# Substitutions in a minibinder against a Streptomyces DUF3887 protein

The target was a DUF3887 domain-containing protein from Streptomyces.

Target sequence: MSESLGSPLTPPSYLDLVRRSQGVAEGAQQLLRLCVQQCRDAGHTWQEIGDLLGVTRQAAFQRFGRPIDPRTGEPMDKTVRMTDAAERAREIVADVLEGRMEQARRSFNAQVLEAFTDEVRGDGLATVTGLVGAYEGFGDGEPFVRRIGDHTVVDLPLRYEAGDMKARVTFDTEEKVGGLFILVPEAP

Starting binder sequence: MGTFLVKFFANKALGLAYVIFVGDSDPYSEESKWLLRRLKKNEPKIKDPEEKKKARELIRELEAL

A model of the two together, with the target as the first chain:
């Protein structure tokens, strides 16, 4: 299939362009949300953001002012309910990566307590070290908190010698850790 | 609940690390679909037989979810 200088009118070529265009658009939208958040953190008003984007202050606020619940597509009230999720996830990840397991286990649910043995931890961390080298701490990006089903999910940037990764912590309905992951940054 | 996973995979040629310490797989179905697509697309390109075997095993496990 020719994607560059061939016939753009062939049916397979059009469908590929749609797929790739959707991926670029989704990435650009995520970057824009991050930049708008940085503007807000720096003290810029919704009016200033709206003026830049060619929309009203109200439209800028409605698009970017509240996180969206991925299940419903509505603004997330539930971030207020577990307002400390990012802070807790950060502490738990630091405890796990730095070996403070007695502290980390206090946050685990029963399934994670049983499954996340010292051997599992050691094997998992060695796998990441083999790819990107030594862990160096949290990256500079902001935590990303969302709801998936009944779980609160937190993504945290991680920095390693030879690359970036992200940690993902899921909290179950009792606000205990139900899942723990280290992923490449582009994983959804 | 979904499937509970303990999986480790890293491949330098694919630029991919995927460490699931523990977790309910159902809330992560988009992540698993994303990983499966990348593995299937790139597994034929892996030259190291041991790495290729690991990728095939992970593909089978993800397909079973």
């Amino acid at each position: 299939m020719s994607e560059s200088l061939g016939s753009p009118l062939t049916p397979p070529s059009y469908l590929d362009l749609v797929r790739r265009s959707q991926g670029v658009a989704e990435g650009a939208q995520q970057l824009l949300r991050l930049c708008v958040q940085q503007c807000r953190d720096a003290g810029h008003t919704w009016q200033e953001i709206g003026d830049l984007l060619g929309v009203t202050r109200q439209a800028a606020f409605q698009r970017f002012g509240r996180p969206i619940d991925p299940r419903t597509g509505e603004p997330m009230d539930k971030t207020v309910r577990m307002t400390d999720a990012a802070e807790r996830a950060r502490e738990i990840v630091a405890d796990v990566l730095e070996g403070r397991m007695e502290q980390a286990r206090r946050s685990f649910n029963a399934q994670v307590l049983e499954a996340f043995t010292d051997e599992v931890r050691g094997d998992g961390l060695a796998t990441v070290t083999g790819l990107v080298g030594a862990y160096e701490g949290f990256g500079d990006g902001e935590p990303f908190v969302r709801r998936i089903g009944d779980h609160t999910v937190v993504d945290l940037p991680l920095r390693y010698e030879a690359g970036d990764m992200k940690a993902r912590v899921t909290f179950d309905t009792e606000e205990k850790v139900g899942g723990l992951f280290i992923l490449v940054p582009e994983a959804p | 609940m979904g499937t509970f996973l303990v999986k480790f995979f890293a491949n330098k040629a694919l630029g991919l690390a995927y460490v699931i310490f523990v977790g309910d797989s159902d809330p992560y179905s988009e992540e698993s679909k994303w990983l499966l697509r990348r593995l299937k697309k790139n597994e034929p390109k892996i030259k190291d037989p041991e790495e290729k075997k690991k990728a095939r095993e992970l593909i089978r496990e993800l397909e079973a979810l």

All structures and effects came from computational prediction, and none was confirmed by experiment.

## 1. Gly23Pro

Gly23Pro, in the binder's second strand, was expected to hurt. The glycine had grazed target Gly178, Gly179 and Phe181, whereas the variant could not be placed reliably on the target. Proline's rigid backbone may have distorted the strand. The starting design remained the incumbent.

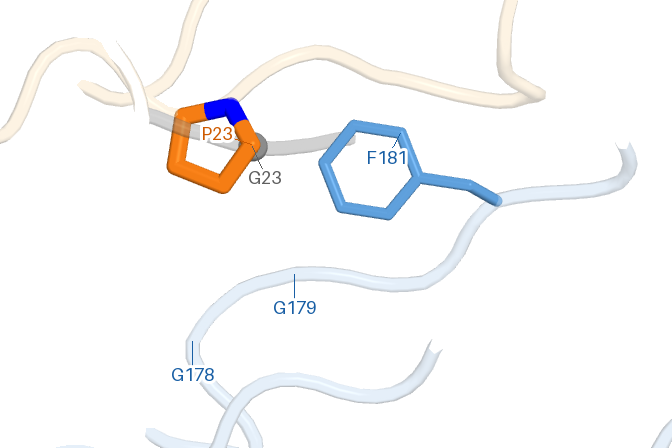
Gly23Pro near Gly178, Gly179 and Phe181, with the old side chain gray, the new one orange and target residues blue. These views use one predicted model apiece and draw its polar contacts as dashes; the text goes by what most predictions agree on, which may be fewer bonds.

## 2. Val6Pro

Val6Pro, in the first strand, was expected to make little difference and was not kept. Both residues rested against target Val120, suggesting that either small nonpolar side chain sufficed.

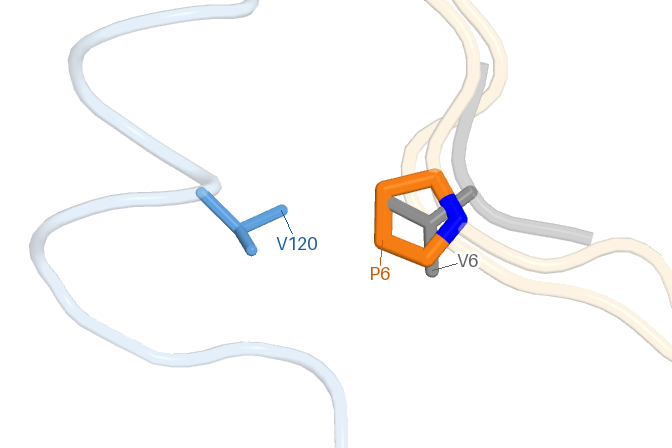
Val6Pro beside target Val120.

## 3. Phe4Ile

Phe4Ile was expected to help greatly and became the incumbent. In the first strand, phenylalanine had touched target Gln111 and Ala115, while isoleucine reached only Gln111. Some contacts elsewhere also lapsed, so the contacts did not explain the gain. A smaller side chain may have fitted more easily against this target helix.

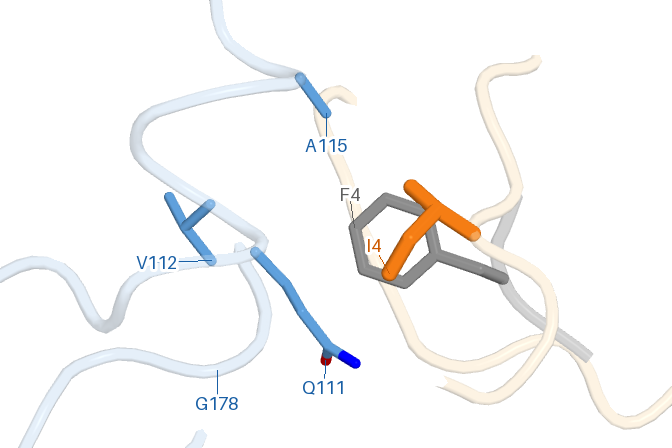
Phe4Ile with target Gln111, Val112, Ala115 and Gly178.

## 4. Ile20Ala

Ile20Ala, in the second strand, was expected to hurt severely. Alanine still touched target Phe181 but offered the ring less nonpolar surface, and it favors strands less than isoleucine does. Despite new contacts elsewhere, the binder lost Ala17's backbone hydrogen bond to target Val184 and Arg38's salt bridge to target Glu186.

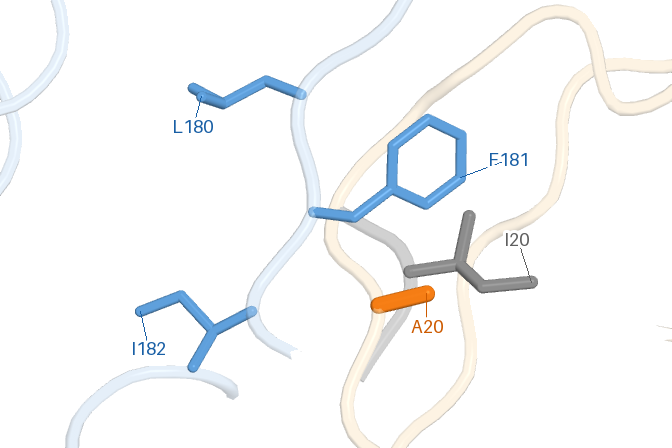
Ile20Ala with target Leu180, Phe181 and Ile182.

## 5. Phe21Arg

A large setback was expected from Phe21Arg. This second-strand phenylalanine had occupied a largely hydrophobic site lined by target residues including Phe116, Val120, Gly124, Leu125, Leu180 and Ile182. Arginine touched only Phe181 and lost the backbone hydrogen bond to Leu180, probably because a charged side chain could not fill the site as the ring had.

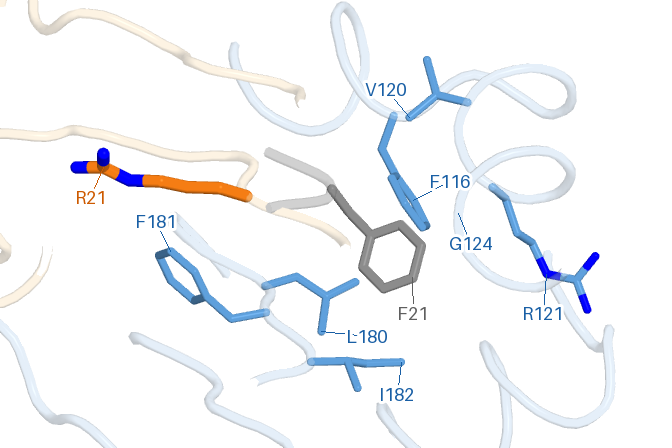
Phe21Arg among target residues including Phe116, Val120, Leu180 and Phe181.

## 6. Phe9Tyr/Gly15Tyr/Phe21Asp/Trp34Val

Together, Phe9Tyr/Gly15Tyr/Phe21Asp/Trp34Val were expected to hurt badly, and no dependable binding arrangement emerged. Binder Phe9 and Gly15 had been peripheral, but Phe21 had filled the hydrophobic site and Trp34, on the binder's helix, had covered target Val184 and Glu186 through Pro188. Losing those large aromatic side chains was a plausible cause, though no substitution was isolated.

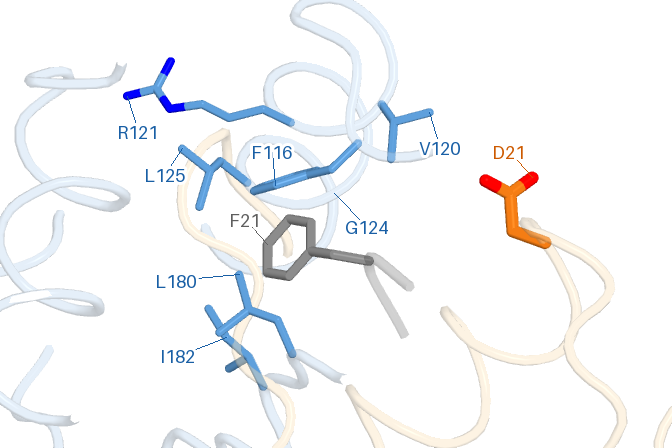
Phe21Asp, laid onto the earlier design's pose, near target Phe116, Leu125, Leu180 and Ile182.

## 7. Asp24Pro/Asp26Glu/Pro27Val/Glu31Pro

Asp24Pro/Asp26Glu/Pro27Val/Glu31Pro, spanning the second strand's end and the helix's start, was expected to help substantially and became the incumbent. Binder Asp24 had only skimmed target Gly178, whereas Pro24 lay against His151, Gly178 and Gly179. Val27 met target His151, Val153, Thr170 and Phe181, where Pro27 had made no consistent contact.

This added nonpolar coverage may have outweighed the loss of binder Glu31's salt bridge to target Arg168 and the like-charge approach of binder Glu26 to target Asp150. No single substitution could be credited.

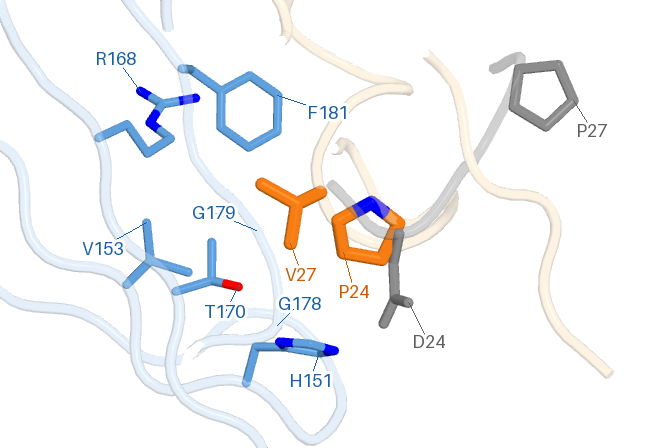
Pro27Val and Asp24Pro near target His151, Val153, Thr170 and Phe181, with the old binder laid onto the new pose.

## 8. Gly23Ala/Pro24Glu/Val27Ala/Pro31Thr

Gly23Ala/Pro24Glu/Val27Ala/Pro31Thr was expected to hurt heavily and left the binder's placement uncertain. Binder Gly23 and Pro31 had made only glancing contacts, while Pro24 and Val27 had covered the patch around target His151. Charging the proline's position and shortening the valine could have undone that coverage, although the individual effects were unresolved.

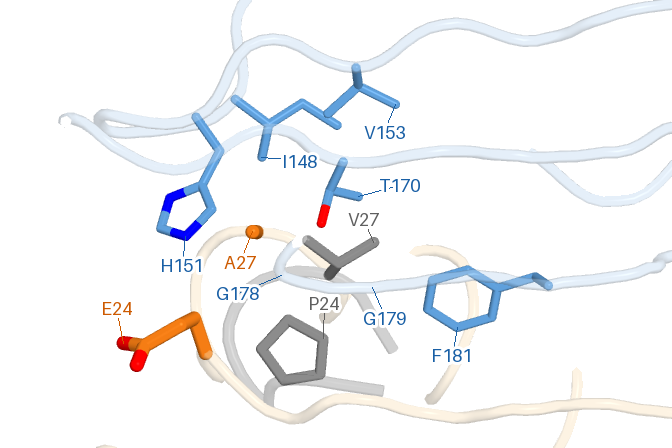
Val27Ala and Pro24Glu near target His151, Val153, Thr170 and Phe181.

## 9. Phe8Pro

Phe8Pro, in the first strand, was expected to hurt. The ring had stretched along a target helix, over Val120, Asp123, Gly124 and Thr127, but proline reached only Asp123 and Thr127. Reduced coverage and the loss of a backbone NH within the strand were both possible causes.

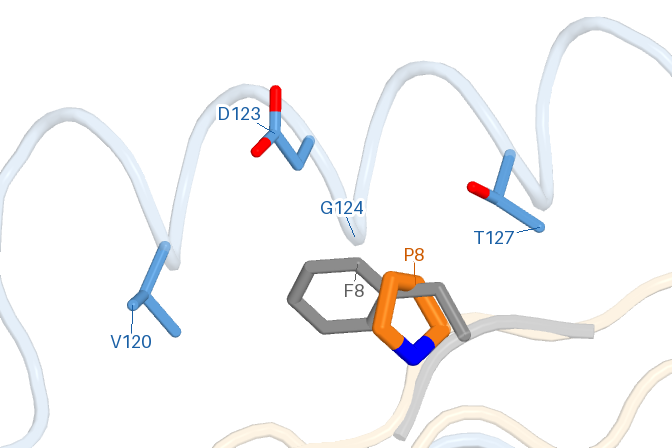
Phe8Pro with target Val120, Asp123, Gly124 and Thr127.

## 10. Phe9Met

Phe9Met was expected neither to help nor to hurt appreciably and was not adopted. The first-strand phenylalanine had only brushed target Thr127, and methionine made no lasting target contact, so there was apparently little to lose.

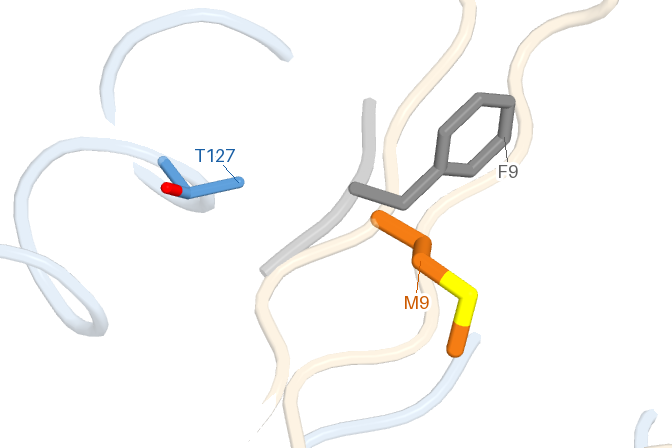
Phe9Met near target Thr127.

## 11. Phe21Ile

Phe21Ile was expected to hurt. Isoleucine preserved the backbone hydrogen bond to target Leu180 and contact with Phe116 and Leu180, but no longer reached the rest of the site, including Gly124, Leu125 and Ile182. Hydrophobicity alone seemed insufficient without the ring's size and shape.

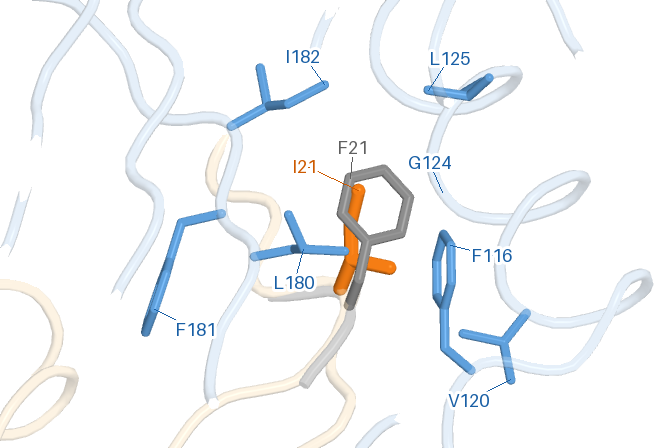
Phe21Ile among target residues including Phe116, Leu125, Leu180 and Ile182.

## 12. Ala17Ser/Val19Ile/Gly23Arg/Arg38Tyr

The combination Ala17Ser/Val19Ile/Gly23Arg/Arg38Tyr was expected to hurt severely and yielded no trustworthy model of the complex. In the incumbent, binder Ala17 and Val19 had formed backbone hydrogen bonds with target Val184 and Ile182, Gly23 had lain near target Phe181, and Arg38 had paired with target Glu186. Larger side chains may have crowded the paired strands, and tyrosine could not supply the salt bridge, but the cause was not isolated.

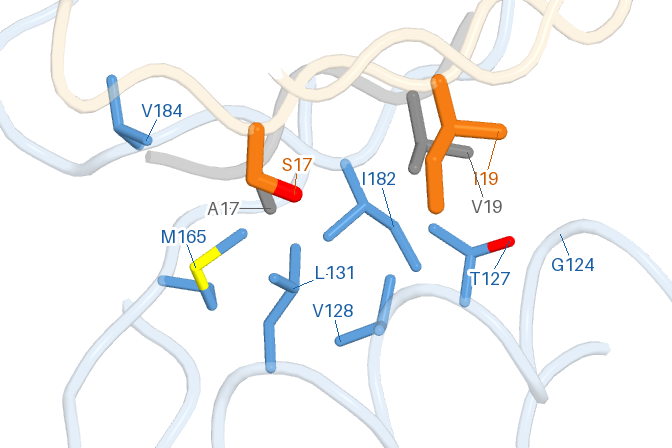
Val19Ile and Ala17Ser near target Thr127, Val128, Leu131, Ile182 and Val184.

## 13. Ile4His

No real change was expected from Ile4His, and the incumbent stood. Histidine retained isoleucine's contact with target Gln111 and added a hydrogen bond to it, without evident benefit. The position appeared to accept both polar and nonpolar residues smaller than the original phenylalanine.

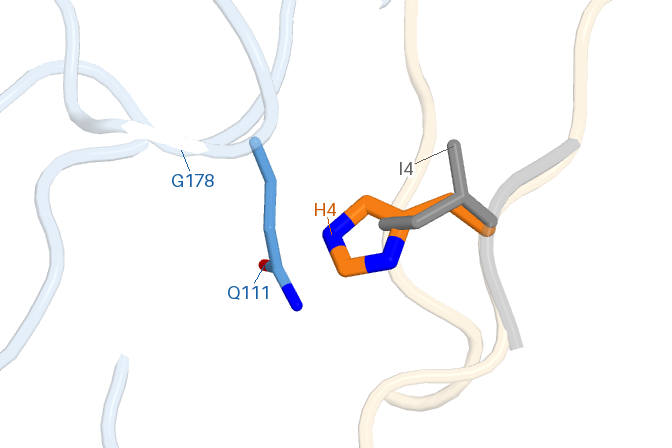
Ile4His with target Gln111 and Gly178.

## 14. Val19Ile

On its own, Val19Ile was expected to hurt. Both residues contacted target Gly124, Thr127, Val128 and Ile182 and kept the backbone hydrogen bond to Ile182, so the contacts offered no explanation. The extra carbon may have crowded the space between the target's helix and strand.

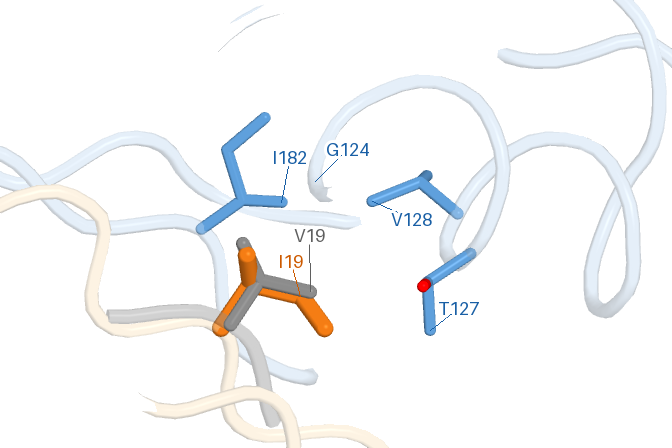
Val19Ile with target Gly124, Thr127, Val128 and Ile182.

## 15. Tyr18Met

Tyr18Met, in the second strand, was expected to help and became the incumbent. Both side chains lay against target Leu183, and flexible methionine may have conformed better to the leucine. The contacts did not account for the gain, since some disappeared elsewhere, including the salt bridge between binder Arg38 and target Glu186.

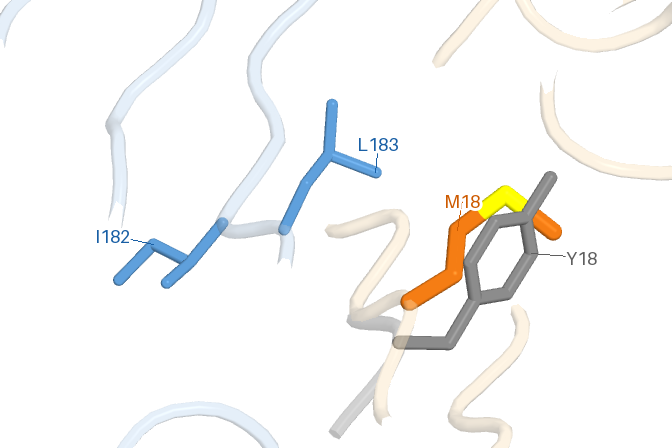
Tyr18Met with target Ile182 and Leu183.

## 16. Trp34Arg

Trp34Arg was expected to hurt. Tryptophan had covered target Val184, Glu186, Ala187 and Pro188, whereas arginine rested against Pro188 and hydrogen-bonded to the Glu186 backbone. Binder Arg38 regained its salt bridge, but Ala17 lost its backbone hydrogen bond to target Val184. The new polar contacts apparently could not replace the broad ring.

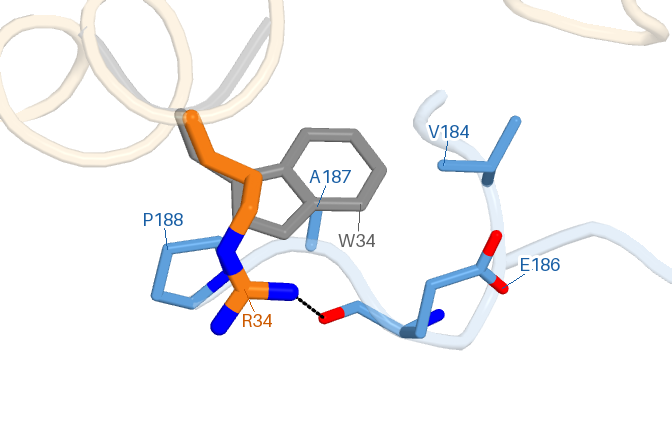
Trp34Arg with target Val184, Glu186, Ala187 and Pro188.

## Final design and target preferences

The best design was variant 15, which carried Phe4Ile/Tyr18Met/Asp24Pro/Asp26Glu/Pro27Val/Glu31Pro. It had a confidently modelled interface and was expected to be far better than the start.

Final binder sequence: MGTILVKFFANKALGLAMVIFVGPSEVYSEPSKWLLRRLKKNEPKIKDPEEKKKARELIRELEAL

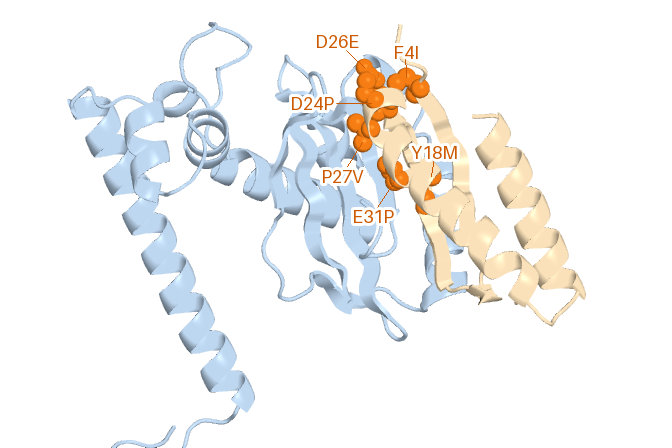
The final complex, with the target pale blue, the binder pale orange and side chains differing from the start shown as orange spheres.

The predictions favored a binder strand paired with the target's backbone at Leu180, Ile182 and Val184, through binder positions 17, 19, 21 and 22. Along that strand, they preferred valine to isoleucine at 19, isoleucine to alanine at 20, and phenylalanine at 21 to fill the hydrophobic site. Methionine at 18 suited target Leu183 better than tyrosine did.

On the flanks, they favored binder Phe8 across the target helix, Trp34 over the target's terminal loop, and a side chain smaller than phenylalanine at 4. Nonpolar Pro24 and Val27 near target His151 were supported only as part of a group. Binder positions 6 and 9 tolerated the single changes tried.

The predictions argued against charge or reduced size at binder position 21, proline at 8 or 23, and trading the ring at 34 for polar contacts. Every variant that replaced binder Gly23 lost its reliable placement, though only proline was tested alone. Overall, well-fitted nonpolar surface appeared to matter more than salt bridges or added side-chain hydrogen bonds.